A ridge of mixed charges is an awkward thing for an antibody to grip. At this site on Escherichia coli alpha-galactosidase, acidic and basic side chains sit close together on a helix, flanked by a loop and a strand. A binder has to pair charges without meeting their like, and replace the hydrogen bonds to water that it displaces.

Target sequence: MMSAPKITFIGAGSTIFVKNILGDVFHREALKTAHIALMDIDPTRLEESHIVVRKLMDSAGASGKITCHTQQKEALQDADFVVVAFSDWRL

Starting antibody Fv: VH: EVQLVESGGGLVQPGGSLRLSCAASGFSIDRYFIHWVRQAPGKGLEWVAGIGPSGDSTYYADSVKGRFTISADTSKNTAYLQMNSLRAEDTAVYYCARPDVEEGTGFAYWGQGTLVTVSS VL: DIQMTQSPSSLSASVGDRVTITCRASQFIVGSTLAWYQQKPGKAPKLLIYGASKLVSGVPSRFSGSGSGTDFTLTISSLQPEDFATYYCQQNLYSSYTFGQGTKVEIK

Every structure here is computed, and every outcome rests on a model's assessment of the interface, with nothing measured. Numbering runs sequentially along each chain. Binder residues are marked heavy or light, and unmarked ones belong to the target. Each design is made from, and compared with, the best so far, called the parent.

At the start, heavy CDR1 and CDR3 face the helix from E47 to K55, heavy CDR2 reaches the strand at C68 and H69, and light CDR3 meets D42 through R45.

Does heavy P53F + light Y94N reduce the binder's predicted affinity for the target? Yes, it reduces it. In the parent, heavy P53 rests against H50 and C68, while light Y94 makes backbone hydrogen bonds with D42 and T44. The new design cannot be placed reliably, so its contacts are unknown. Trading a compact, rigid proline for a large ring may disturb the loop, but either substitution could be responsible.

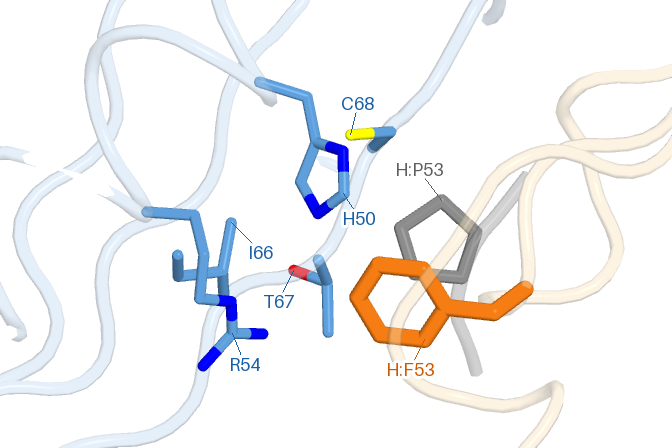
Heavy P53F near target H50, R54 and C68, with the old side chain gray, the new one orange and target residues blue. These views use one predicted model apiece and draw its polar contacts as dashes; only those that persist from model to model count as bonds in the text.

Does heavy R31D + heavy F33R + heavy D56V + light S95K weaken or strengthen the modelled grip? It weakens it greatly, and no dependable pose emerges. Heavy F33 had nestled among E47, H50 and C68, and light S95 had hydrogen-bonded to D42. Long, charged replacements may fit such close quarters poorly, though the changes opposite R54 and H69 cannot be judged separately.

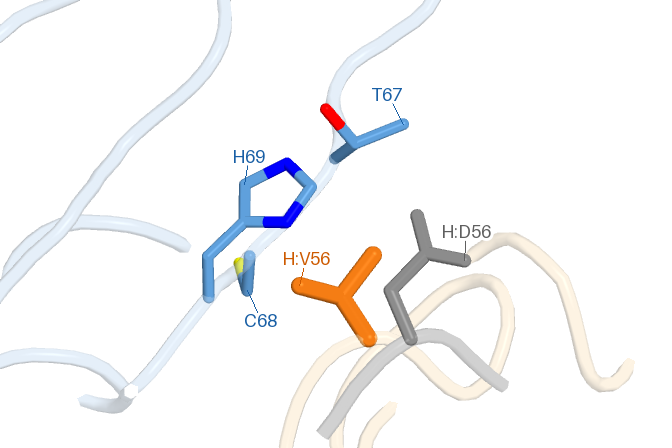
Heavy D56V near target T67, C68 and H69, overlaid on the parent's pose.

Would heavy R31D + heavy S57V + light L93Y + light Y94S be considered affinity-maturing? Yes, it is predicted to mature affinity. Heavy R31 had a salt bridge to D58 but sat beside the like-charged R54; aspartate gives up the former and pairs with R54 instead. Heavy V57 exchanges serine's hydrogen bond to the C68 backbone for nonpolar contact along C68, H69 and T70. Light Y93 makes a backbone hydrogen bond with R45, and light S94 bonds to D42. Better charge matching and packing plausibly share the credit. This design becomes the parent.

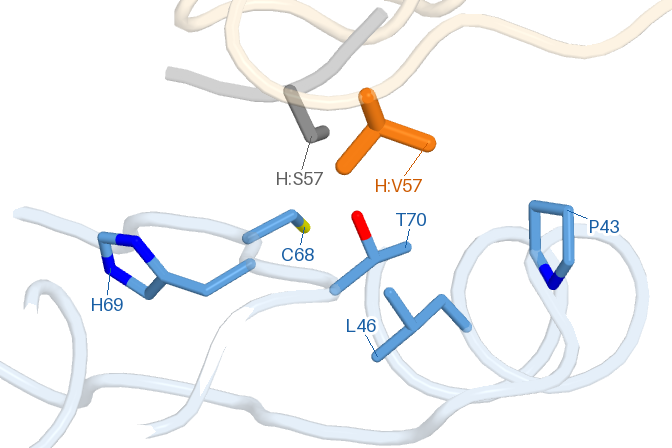
Heavy S57V beside target C68, H69 and T70.

Does the heavy D56E + heavy Y59R + light S95G + light S96Y variant hold on more tightly? Seemingly not; its predicted grip loosens sharply, leaving its position uncertain. In the parent, heavy D56 bonds to H69, heavy Y59 covers P43 and T44, and light S95 makes backbone bonds with D42 and T44, next to the marginal light S96. Losing a ring and adding a flexible glycine may unsettle the hold on this target loop.

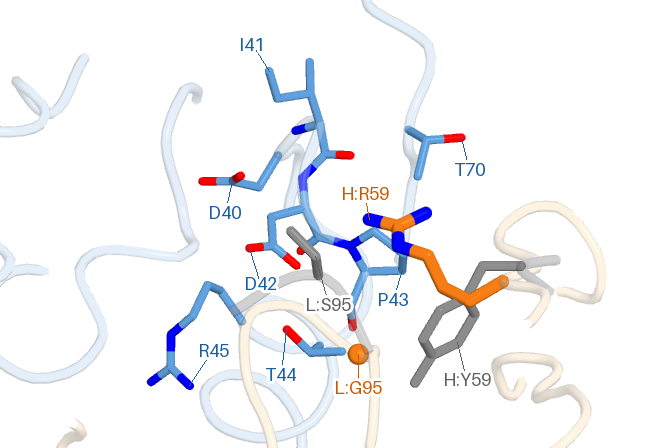
Heavy Y59R + light S95G near target D42, P43 and T44, overlaid on the parent's pose.

Does heavy V57S + light Y93S reduce the computed affinity? Yes, it does. Heavy S57 recovers its bond to the C68 backbone, but light S93 loses the bond with R45 and only grazes T44. Some packing on T44 and I51 disappears too. New hydrogen bonds form elsewhere, yet apparently do not make up for shrinking these side chains.

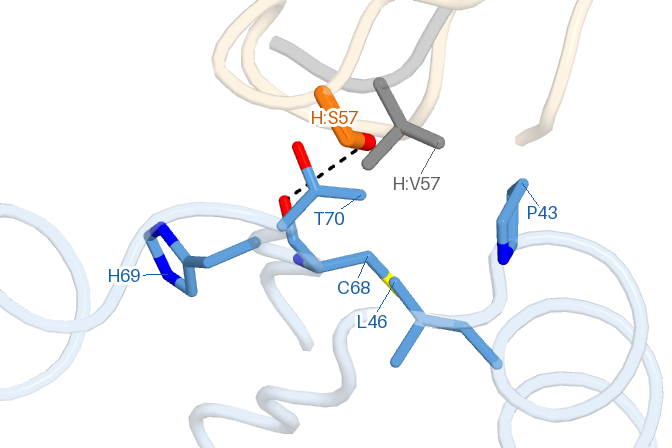
Heavy V57S beside target C68, H69 and T70.

Is the predicted grip weakened or strengthened by heavy D31R + heavy V57M? It is weakened. Arginine regains D58, but again puts a positive charge beside R54. Methionine reaches P43 and L46 while leaving H69. The result fits a preference for an acid opposite R54, although the methionine may also contribute.

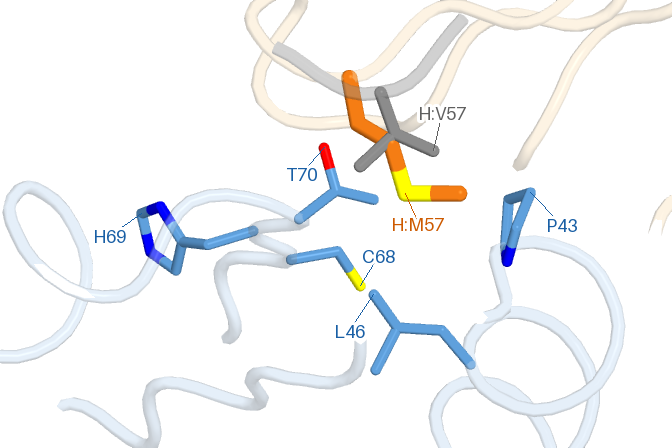
Heavy V57M among target P43, L46, C68 and T70.

Would heavy D56L + light Y97W count as affinity maturation? No, it severely erodes predicted affinity, and the model finds no convincing arrangement. Heavy D56 had hydrogen-bonded to H69, and light Y97 to E47. Leucine's side chain cannot make such a bond, and tryptophan is bulkier, with its donor in another place. The loss of these polar partners is a likely cause.

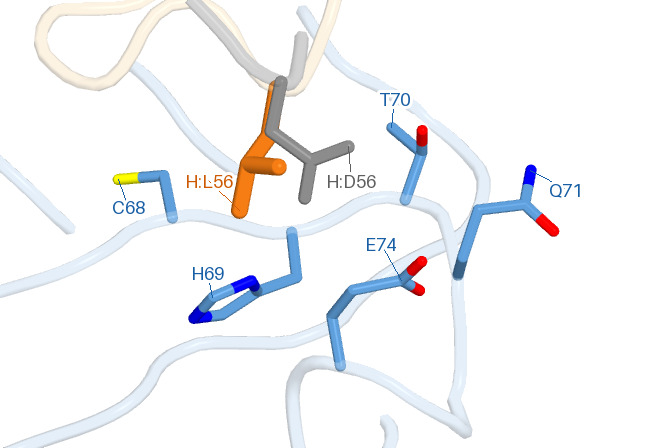
Heavy D56L near target H69, T70 and Q71, overlaid on the parent's pose.

Does the heavy E102N + light V30R variant hold the target more tightly? Seemingly yes, by prediction. Heavy N102 gives up glutamate's salt bridge and just brushes K55. Light V30 had no lasting contact, whereas arginine reaches E48 to form a salt bridge, despite the nearby R45. Engaging this acid may outweigh the lost pair, though neither substitution is tested alone. Both are carried forward.

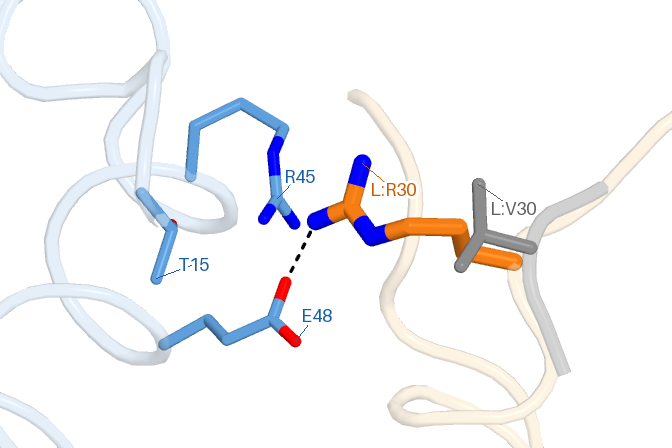
Light V30R near target R45 and E48.

Does heavy D31S + heavy F33I + heavy Y59G + light S96L reduce the expected affinity? Yes, drastically, with no trustworthy pose to inspect. The design removes the acid paired with R54, the ring lying on L46, E47, H50 and C68, and the tyrosine covering P43 and T44. It also enlarges a serine that scarcely meets T44. So many lost contacts probably explain the fall.

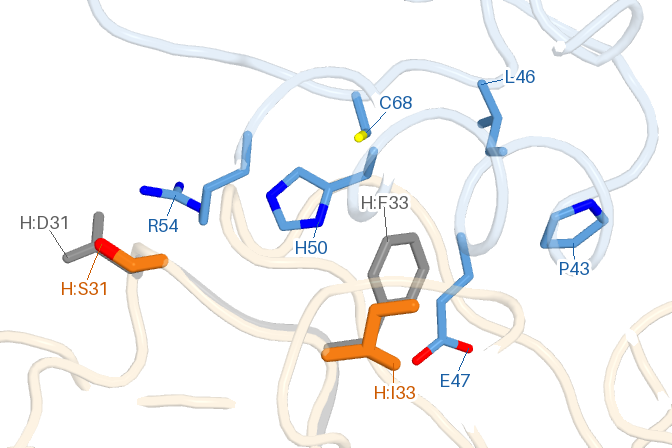
Heavy F33I + heavy D31S near target E47, H50 and R54, overlaid on the parent's pose.

Does heavy G52Y + heavy S54G weaken or strengthen the grip in the model? It strengthens it. Where glycine made no stable contact, heavy Y52 lies against H50 and I66 through C68, hydrogen-bonding to H50 and the I66 backbone. Heavy G54 stays peripheral and may simply leave room. Heavy P53 loses its contacts, while heavy D56 gains bonds to the backbone of C68 and T70. The tyrosine seems to bridge helix and strand, and this design is the new parent.

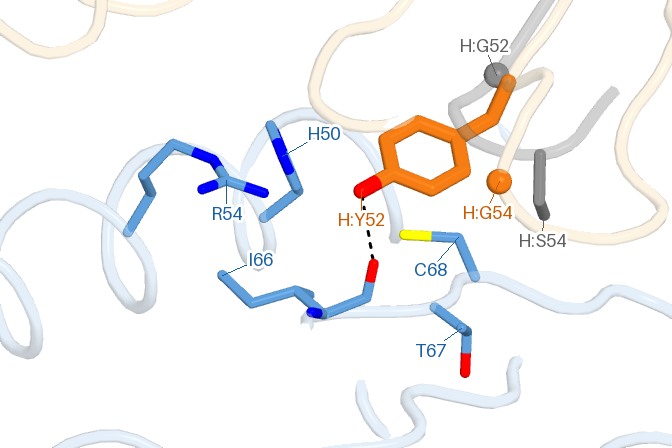
Heavy G52Y + heavy S54G near target H50, I66, T67 and C68.

Would heavy D31K + heavy F33K + heavy V57F + light Y93K be an affinity-maturing change? No, predicted affinity drops steeply, and the pose is unresolved. Lysines replace the acid facing R54, the central phenylalanine and a tyrosine whose backbone bonds with T44, while a large ring replaces the valine on the strand. Repulsion and crowding are both plausible.

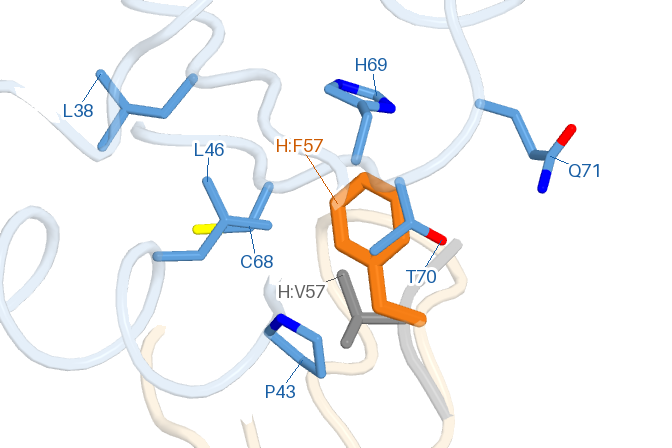
Heavy V57F near target C68, H69 and T70, overlaid on the parent's pose.

Does the heavy Y52R + heavy D56H variant cling more tightly? Seemingly not; its modelled grip is far looser. Heavy R52 keeps the hydrogen bonds to H50 and I66, but retains packing only on C68. Heavy H56 bonds to E74, removing a like-charge encounter but abandoning aspartate's contacts from C68 to Q71. The salt bridge from heavy D31 to R54 also goes. A close fit along the strand appears to matter more than relief at E74.

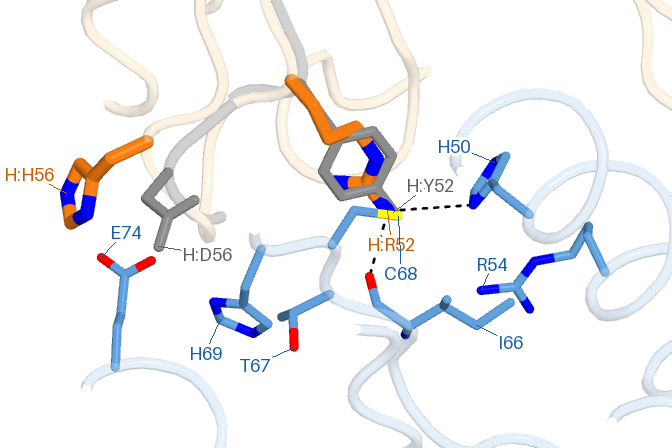
Heavy Y52R + heavy D56H near target H50, I66, C68 and E74.

Does heavy D30E + heavy F33Y + heavy Y52F + light N92D lower predicted affinity? Yes, by a wide margin. Heavy F52 still touches H50 and C68 but, lacking a hydroxyl, loses its hydrogen bonds. Heavy Y33 bonds to the I66 backbone instead, at the expense of phenylalanine's packing. Heavy E30 makes no lasting contact, and light D92 shifts from near T44 to K65, hinting at a displaced binder. The two rings do not look interchangeable.

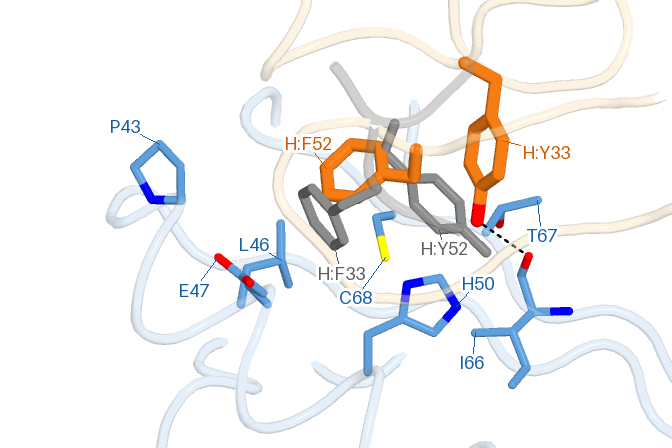
Heavy Y52F + heavy F33Y near target E47, H50, I66 and C68.

Does heavy Y32W + heavy F33L + heavy G104I + light T33R weaken or strengthen the computed hold? It weakens it substantially. Heavy W32 and heavy I104 add packing on I51, and light R33 forms a salt bridge with E48. Heavy L33, however, keeps only E47, losing L46, H50 and C68. That central loss is a reasonable suspect, as is crowding around I51.

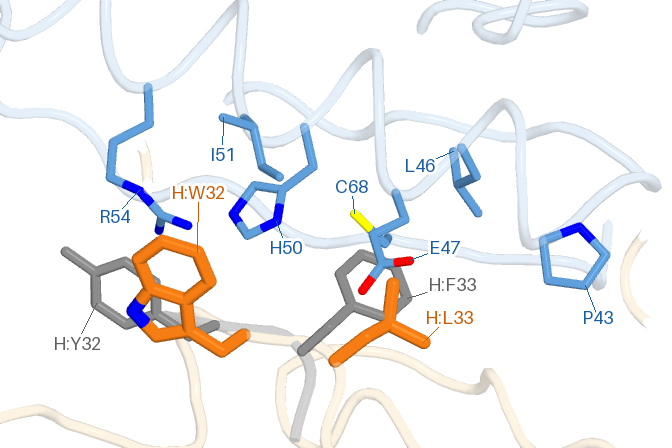
Heavy F33L + heavy Y32W near target E47, H50, I51 and R54.

Would light T33R + light Y97R be considered affinity-maturing? Yes, the prediction is that it matures affinity. Threonine hardly reached E48, whereas light R33 lies against it and forms a salt bridge, though close to the like-charged R45. Light R97 turns tyrosine's hydrogen bond with E47 into another salt bridge, and heavy N102 now bonds to K55. Pairing the neighboring glutamates probably drives the gain, and light T33R evidently can succeed in different company.

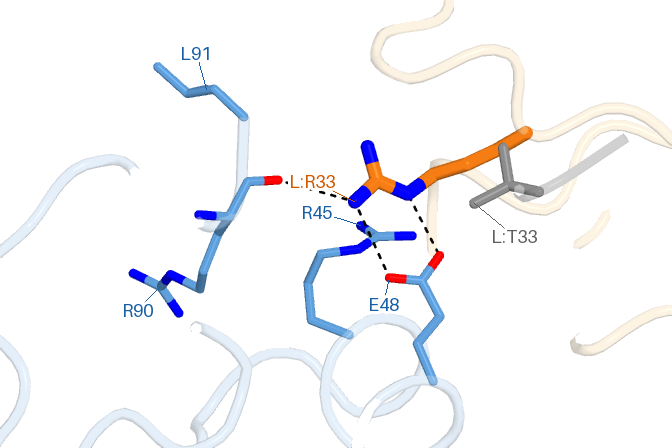
Light T33R near target R45 and E48.

This design is kept and is the best overall, with a confidently modelled interface and far stronger predicted binding than the start. It carries heavy R31D + G52Y + S54G + S57V + E102N and light V30R + T33R + L93Y + Y94S + Y97R.

Final antibody Fv: VH: EVQLVESGGGLVQPGGSLRLSCAASGFSIDDYFIHWVRQAPGKGLEWVAGIYPGGDVTYYADSVKGRFTISADTSKNTAYLQMNSLRAEDTAVYYCARPDVNEGTGFAYWGQGTLVTVSS VL: DIQMTQSPSSLSASVGDRVTITCRASQFIRGSRLAWYQQKPGKAPKLLIYGASKLVSGVPSRFSGSGSGTDFTLTISSLQPEDFATYYCQQNYSSSRTFGQGTKVEIK

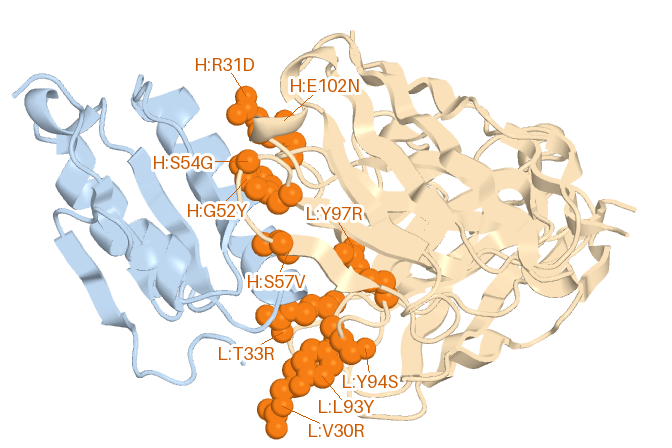
The final complex, with the target pale blue, the binder pale orange and side chains that differ from the start shown as orange spheres.

The predictions favor a binder that matches the helix charge by charge: aspartate at heavy 31 for R54, and arginines at light 33 and 97 for E48 and E47. At the center they favor phenylalanine at heavy 33 and tyrosine at heavy 52, joining H50 to the strand. Along that strand, heavy 56 suits a short hydrogen-bonding aspartate and heavy 57 a compact valine. Heavy Y59 covers P43, while the light CDR3 backbone holds T44 and R45.

The predictions discourage a positive charge at heavy 31, loss of the ring or hydroxyl at heavy 52, and replacement of heavy F33 or heavy D56, since every design altering either fares far worse. Because substitutions always come in groups, these preferences are inferences from recurring patterns.